The target is a YbaB/EbfC family DNA-binding protein from Mycobacterium.

Target sequence: MTEAGTNRVGNRFDTAMSDDEYTAAFLKQTEMVQAAVAAFHADCERRSEELGPFGDDVQATLNRDGHLEDLYIDPTALTRYTHLELEDVITDALRGGAERLGAVLVETWHDHYEAENSPIRELLEE

Starting binder: LKAYKNSLKRLKRILDIIERESDNEDYIEYLRKAKEAFKELIEEIEENEGDPEKEKEIRVKYIVVRFKFAELIKSGGKEEFELDESDYEKVL

Predicted structure:
Amino acid sequence: MTEAGTNRVGNRFDTAMSDDEYTAAFLKQTEMVQAAVAAFHADCERRSEELGPFGDDVQATLNRDGHLEDLYIDPTALTRYTHLELEDVITDALRGGAERLGAVLVETWHDHYEAENSPIRELLEE
Amino acid sequence: LKAYKNSLKRLKRILDIIERESDNEDYIEYLRKAKEAFKELIEEIEENEGDPEKEKEIRVKYIVVRFKFAELIKSGGKEEFELDESDYEKVL
């Protein structure tokens, strides 16, 4: 059962394996974990792009890494806000955008790394 | 973490055999670096039993070590075995 269809490698279950069989099983499990990590990062990229700008009069667009890609300021904002108020609105847009991005990335992390059949979860729980 | 130690110990012995059978000096050097990383991680596990923060770090490090090992073996020694900060970012 374990040798034919399993991604797991462990001394308690693998003592009968040859060195070649052990290494192959170990590498296969590692490749599955690598693929899962790549899928997680791809999903992080996709979800971050789907978020779009954050804010109203000041709109911040952040990439997956949290870097500011675009900042839109409503042309009328200079006439409606004092300079101190505008600073606060800009700060709020950046902070809110970062908080929203962080929440999405954490949610994505849970979706991928805490799924019941996740090879990463299985490895981390060993 | 005992399963991690058991796997690393088994692979270290396997690498001893691969090293003895190889005549590629670069590959031999990288295999030795991998064995050193395995040894250091085994020692780190033993030194930090019961420390939850260290156990988290060790689990991530184990995944990274596995990735670098897989790259080394699949490349046949064209990929060096080096651990750095960027490797940890790839996992998280």

All structures and binding effects here are computed, so measurements at the bench could tell a different story.

## Trial 1

The swaps are Y4R/R66M/F67N/A70I. In the starting binder, Tyr4 touches target Leu123 and Glu126, Arg66 hydrogen-bonds to target Phe26, Gln29 and Thr30, Phe67 lies along target Thr30 to Val37, and Ala70 meets target Thr30.

The set is predicted to diminish binding sharply. No reliable pose emerges, perhaps because three swaps disturb the same face of binder helix 3. The start remains the working design.

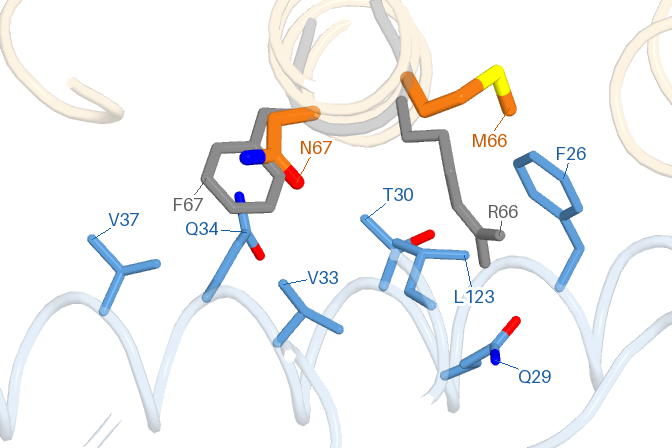
R66M/F67N overlaid on the earlier pose near target Phe26, Thr30 and Val33, with old side chains gray, new ones orange and target residues blue. Dashes in these pictures mark polar contacts in a single prediction; the description keeps to bonds found in a majority of the models.

## Trial 2

In R10K/I17P/R59W/V91A, binder Arg10 starts out bonded to target Asp19 and nearby backbone, while Ile17 grazes that aspartate. Binder Arg59 bonds to the backbone of target Leu124 and Glu126, and Val91 to target Tyr113.

Binding is predicted to diminish, and the swaps are dropped. Lys10 keeps only packing against target Tyr22, Trp59 moves to target Tyr113, and Ala91 scarcely reaches it. Lost hydrogen bonds and a proline within helix 1 may both contribute.

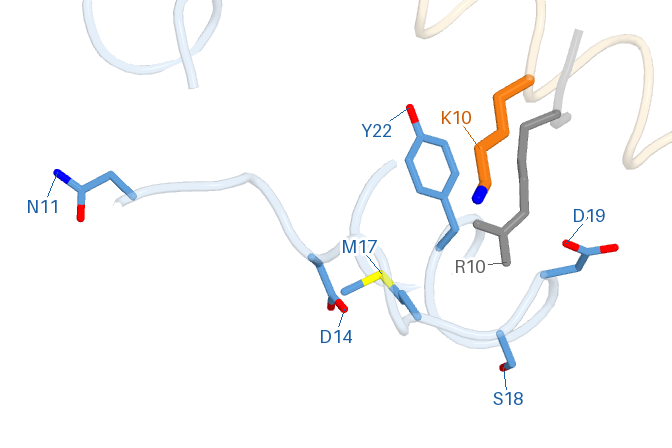
R10K beside target Asp14, Met17, Asp19 and Tyr22.

## Trial 3

I14D/R66N/A70Y changes binder Ile14, which rests against target Asp19, along with Arg66 and Ala70, which both meet target Thr30.

Predicted binding diminishes greatly, and the binder cannot be placed with confidence. Plausibly Asp14 repels the target aspartate, asparagine falls short of arginine's partners, and tyrosine crowds the space alanine filled.

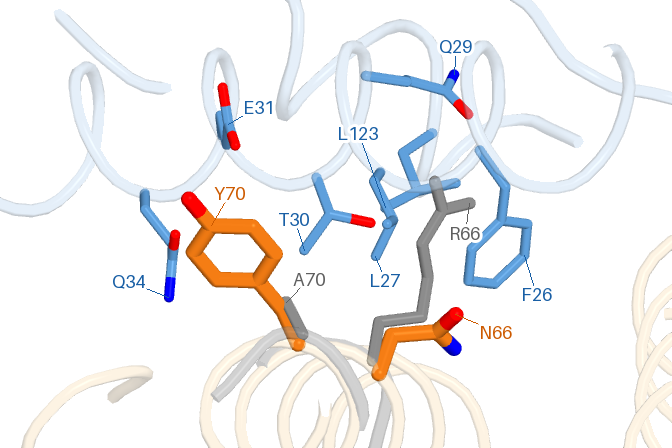
R66N/A70Y overlaid on the earlier pose near target Phe26, Gln29 and Thr30.

## Trial 4

R10Y/Y62V/R66F/A70L replaces binder Arg10, paired with target Asp19, and Tyr62, against target Leu123, plus the same two neighbors of target Thr30.

This combination is predicted to diminish binding severely. Its pose is too uncertain to read, though aromatic rings would be unlikely to reproduce the polar bonds of either arginine.

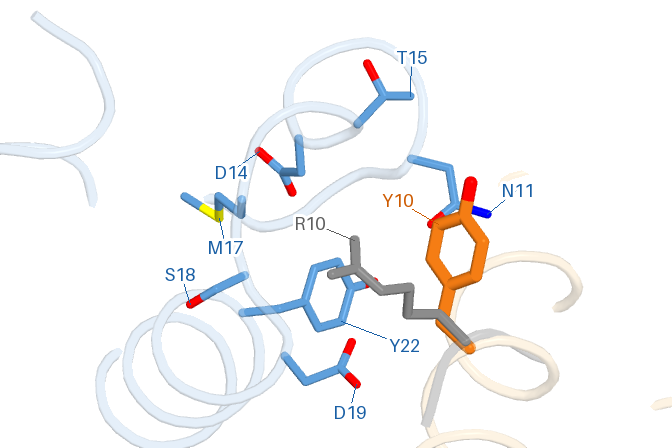
R10Y overlaid on the earlier pose near target Asp14, Asp19 and Tyr22.

## Trial 5

Next is A3I/R10K/R59Y. Binder Ala3 only brushes target Glu126, Arg10 bonds around target Asp19, and Arg59 holds the backbone at the target's C-terminus.

The trio is predicted to boost binding and becomes the working design. The pose shifts: Ile3 meets target Leu124 and Glu125, while Tyr59 lies against target Tyr113 and bonds to its backbone. Lys10 settles among target Phe13, Tyr22 and Phe26 and bonds to the target's Glu126 backbone.

Added nonpolar packing may outweigh the bonds lost by binder Tyr4 and Ser7. R10K also appears in trial 2, so its value probably depends on its companions.

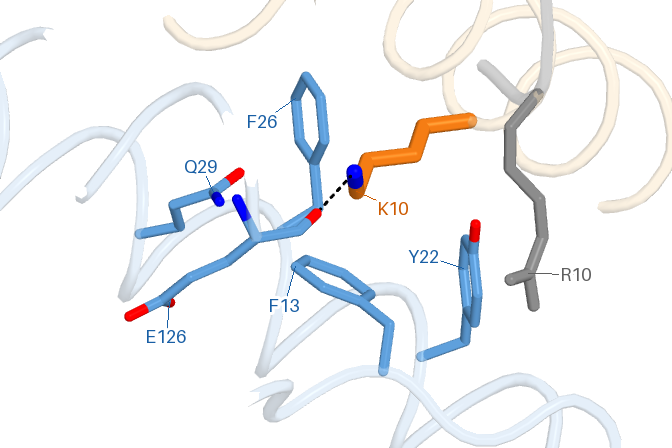
R10K near target Phe13, Tyr22, Phe26 and Glu126, with the old binder overlaid on the new pose.

## Trial 6

K10P/R66Y/F67I/L72M alters binder Lys10 in the target's aromatic cluster, Arg66 and Phe67 around target Thr30, and Leu72, which has no stable partner on the target.

A large drop in binding is predicted. Pro10 retains packing but loses the backbone bond, Tyr66 packs without bonding to target Gln29 or Thr30, and Ile67 reaches only target Gln34. Packing seems a poor substitute for those bonds, and proline may strain helix 1.

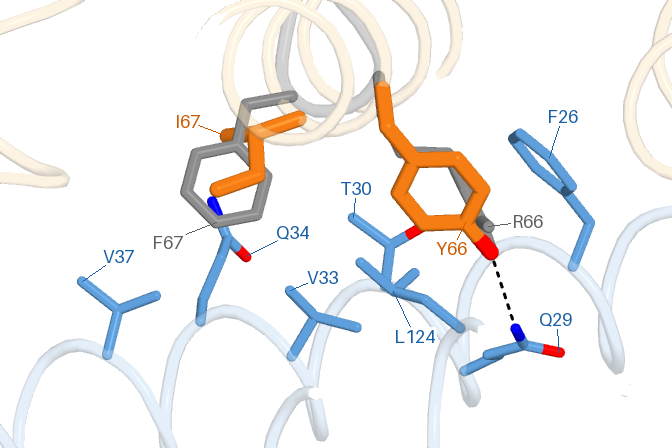
R66Y/F67I beside target Phe26, Gln29, Thr30 and Gln34.

## Trial 7

Before K10P/A70S/V91F, binder Lys10 bonds to target Glu126, Ala70 touches target Thr30, and Val91 both packs and bonds with target Tyr113.

These swaps are predicted to diminish binding. Pro10 loses target Phe26 and Glu126, while Ser70 keeps its contact. Phe91 turns to target Val37, and the bonds to target Tyr113 and His41 disappear, suggesting that the larger ring displaces binder helix 4.

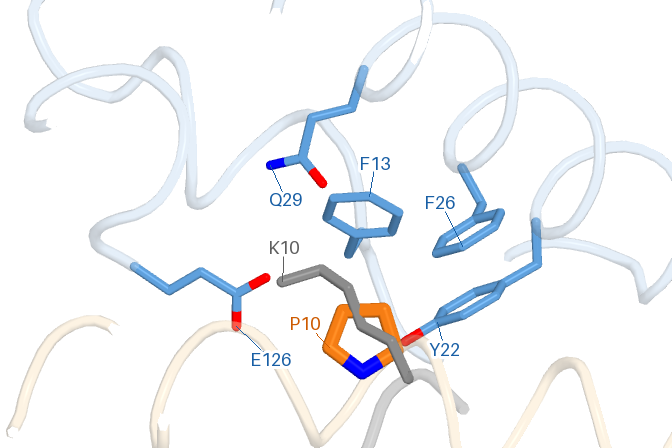
K10P beside target Phe13, Tyr22, Phe26 and Glu126.

## Trial 8

This trial makes N6K/K10Y/R13N/F67E. Binder Asn6 and Lys10 bond to the target backbone at Glu126, Arg13 does so at target Met17, and Phe67 covers target Thr30, Val33 and Gln34.

Binding is predicted to diminish steeply, with no dependable pose. Likely costs include disrupted backbone bonds and a charge placed against a largely nonpolar patch.

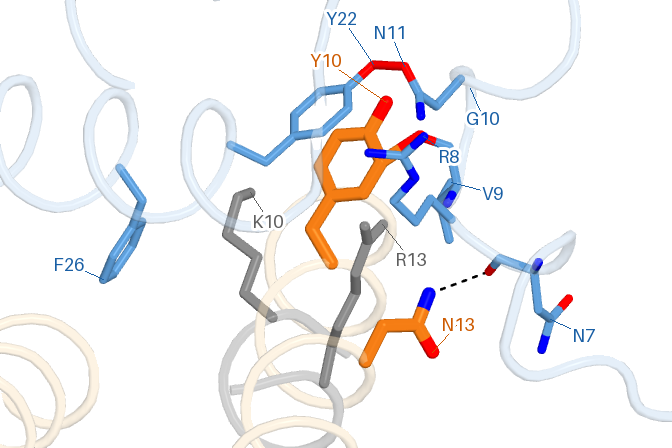
K10Y/R13N with target Asn7 through Asn11, Tyr22 and Phe26.

## Trial 9

K10Q/Y62F/R66L/E89D involves binder Lys10 among the target aromatics, Tyr62 on target Leu124, Arg66 bonded to target Gln29 and Thr30, and Glu89 just reaching target His41.

The variant is predicted to diminish binding greatly, and its placement is unresolved. Leucine cannot form arginine's side-chain hydrogen bonds, which may account for part of the loss.

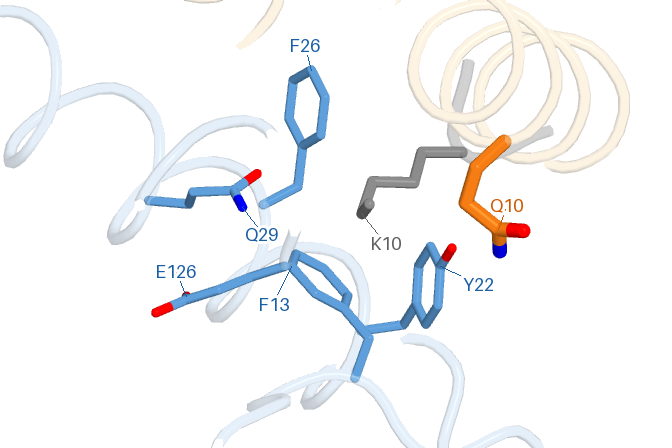
K10Q overlaid on the earlier pose near target Phe13, Tyr22 and Phe26.

## Trial 10

The swaps are R13T/E21K/V60L/R66D. Binder Arg13 bonds to target Met17, Glu21 sits near the like charges of target Asp19 and Asp20, Val60 touches target Trp109, and Arg66 holds target Gln29 and Thr30.

Predicted binding falls far below that of the working design. Lys21 forms a salt bridge with target Asp20 and Leu60 keeps its contact, but Thr13 loses the backbone bond and Asp66 almost leaves the target. These losses probably overwhelm the improved charge pairing.

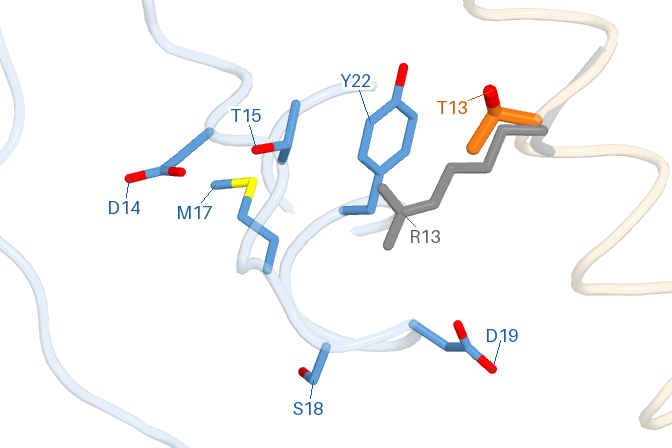
R13T beside target Met17, Asp19 and Tyr22.

## Trial 11

R20V/Y62R/R66L/K74M replaces binder Arg20 and Lys74, which form salt bridges with target Asp19 and Glu31 respectively, as well as Tyr62 on target Leu124 and Arg66 at target Gln29 and Thr30.

Together they are predicted to diminish binding sharply. No trustworthy pose results, possibly because three polar anchors become nonpolar at once.

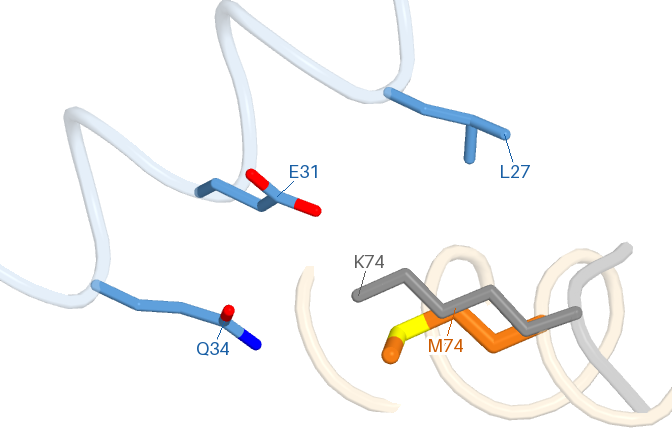
K74M overlaid on the earlier pose near target Leu27, Glu31 and Gln34.

## Trial 12

Before I14V/E21K/Y62F/L92Q, binder Ile14 nestles against target Tyr22, Thr23 and Phe26, and Glu21 faces target Asp19 and Asp20. Binder Tyr62 touches target Leu124, and the Leu92 backbone bonds to target Arg64.

The set is predicted to boost binding, and all four swaps join the working design. Lys21 pairs with target Asp20, Val14 and Gln92 preserve the earlier contacts, and Phe62 has no steady partner. Turning repulsion into attraction is the likeliest explanation, although E21K is not tested alone.

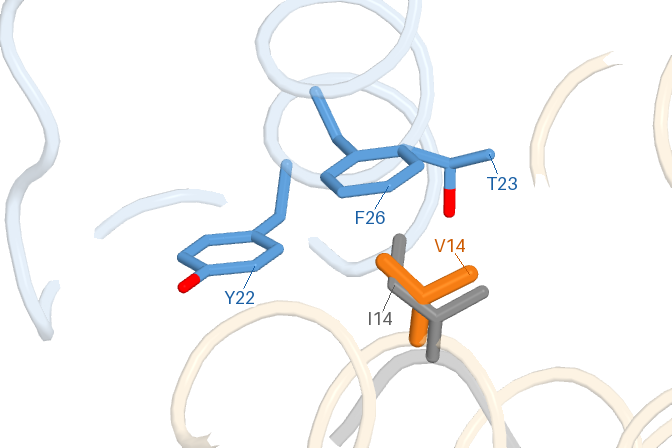
I14V beside target Tyr22, Thr23 and Phe26.

## Trial 13

L11Q/K21W/K74D/E89R changes binder Leu11 on target Phe26, Lys21 paired with target Asp20, Lys74 on target Leu27, and Glu89, which has no lasting contact.

Binding is predicted to diminish greatly. Gln11 still meets target Phe26, but the other new side chains only skim the surface. The lost salt bridge and a polar amide against the aromatic ring are plausible causes.

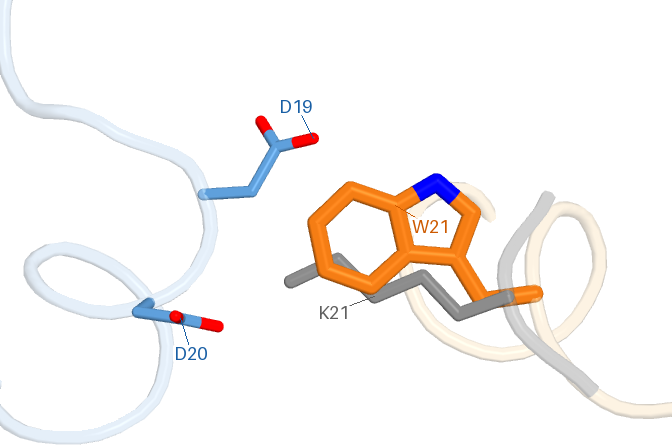
K21W beside target Asp19 and Asp20.

## Trial 14

Next is I3K/F67L/A70S/K74R. Binder Ile3 touches target Leu124 and Glu125, and Phe67 spans target Thr30, Val33, Gln34 and Val37. Binder Ala70 and Lys74 meet target Thr30 and Leu27 respectively.

The combination is predicted to diminish binding. Lys3 keeps its contacts, and Ser70 and Arg74 gain hydrogen bonds to target Thr30 and Gln34. Leu67, however, loses target Thr30 and Val37, so the new bonds may not repay the ring's broad coverage.

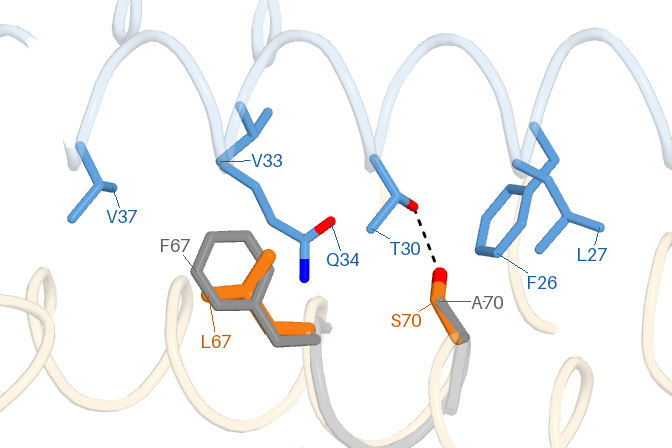
F67L/A70S beside target Thr30, Val33, Gln34 and Val37.

## Trial 15

I3Q/R20H/R66H/E89Q alters binder Ile3 at the target's C-terminus, Arg20 paired with target Asp19, Arg66 bonded to target Gln29 and Thr30, and the unengaged Glu89.

Predicted binding diminishes severely. His20 loses the salt bridge, His66 rests on target Phe26 and Leu123 without hydrogen bonds, and Gln3 keeps only target Leu124. Histidine probably lacks the reach and charge to stand in for arginine.

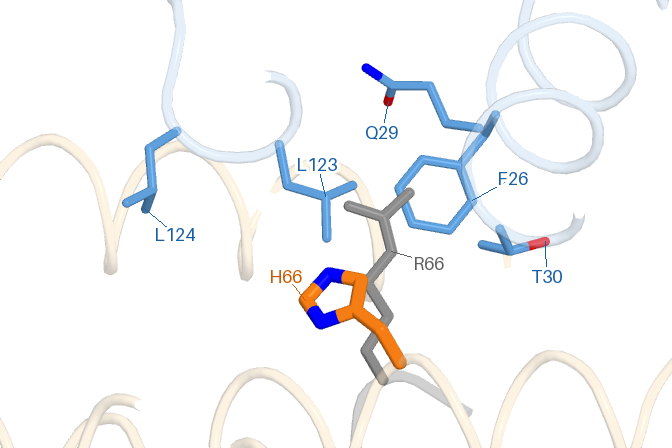
R66H beside target Phe26, Gln29, Thr30 and Leu123.

## Trial 16

K10E/V14T/R66L replaces binder Lys10, Val14 and Arg66, all of which touch target Phe26.

The swaps are predicted to diminish binding steeply. Glu10 loses target Phe26 and Glu126, Thr14 loses target Tyr22 and Thr23, and Leu66 packs without bonding. Beyond these losses, the target's acidic C-terminus may repel the glutamate.

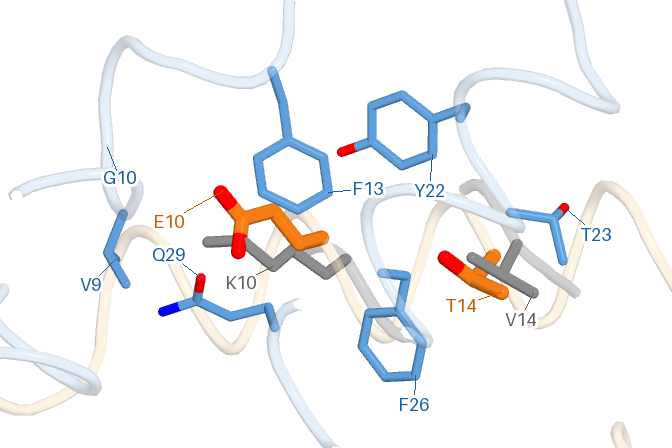
K10E/V14T beside target Phe13, Tyr22, Thr23 and Phe26.

## Trial 17

In V14Q/R20E/K74L, binder Val14 begins against target Tyr22, Thr23 and Phe26, Arg20 paired with target Asp19, and Lys74 on target Leu27.

Binding is predicted to diminish greatly. Gln14 bonds to target Thr23, but both it and binder Lys10 leave target Phe26. Glu20 loses the salt bridge, while Leu74 keeps its contact. Poorer aromatic packing and an acid near the target's aspartates probably share the blame.

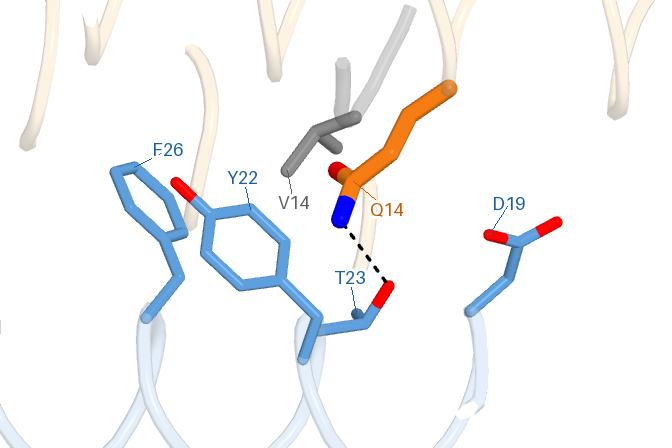
V14Q beside target Asp19, Tyr22, Thr23 and Phe26.

## What the target favors

The best design comes from trial 12 and carries A3I/R10K/I14V/E21K/R59Y/Y62F/L92Q. Together these swaps are predicted to boost binding greatly over the start.

Final binder: LKIYKNSLKKLKRVLDIIERKSDNEDYIEYLRKAKEAFKELIEEIEENEGDPEKEKEIYVKFIVVRFKFAELIKSGGKEEFELDESDYEKVQ

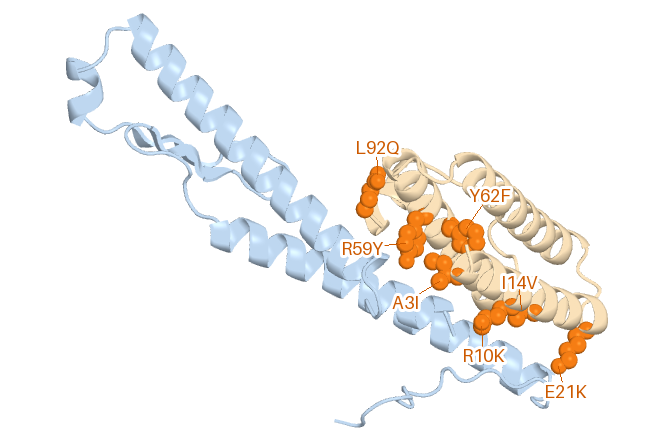
The final complex, with the target pale blue, the binder pale orange and side chains that differ from the start as orange spheres.

Because swaps always come in groups, preferences at single positions are inferences. On binder helix 1, the predictions favor Ile3 against target Leu124 and Glu125, Lys10 stretched through the target's aromatic cluster, and nonpolar Leu11 and Val14 on target Phe26. Binder Arg13 supplies a bond to the target backbone, and positive side chains at binder positions 20 and 21 complement target Asp19 and Asp20.

On helix 3, they favor Arg66, which combines packing on target Phe26 with hydrogen bonds to target Gln29 and Thr30. Every variant replacing it shows a large predicted loss. They also favor a broad ring at binder position 67, a small alanine at 70, and Tyr59 against target Trp109 and Tyr113. On helix 4, compact Val91 preserves its backbone bond to target Tyr113.

The predictions argue against prolines in helix 1, acids facing the target's acidic patches, and polar groups at binder positions 11, 14 and 67. They also disfavor giving up established packing in exchange for a new hydrogen bond.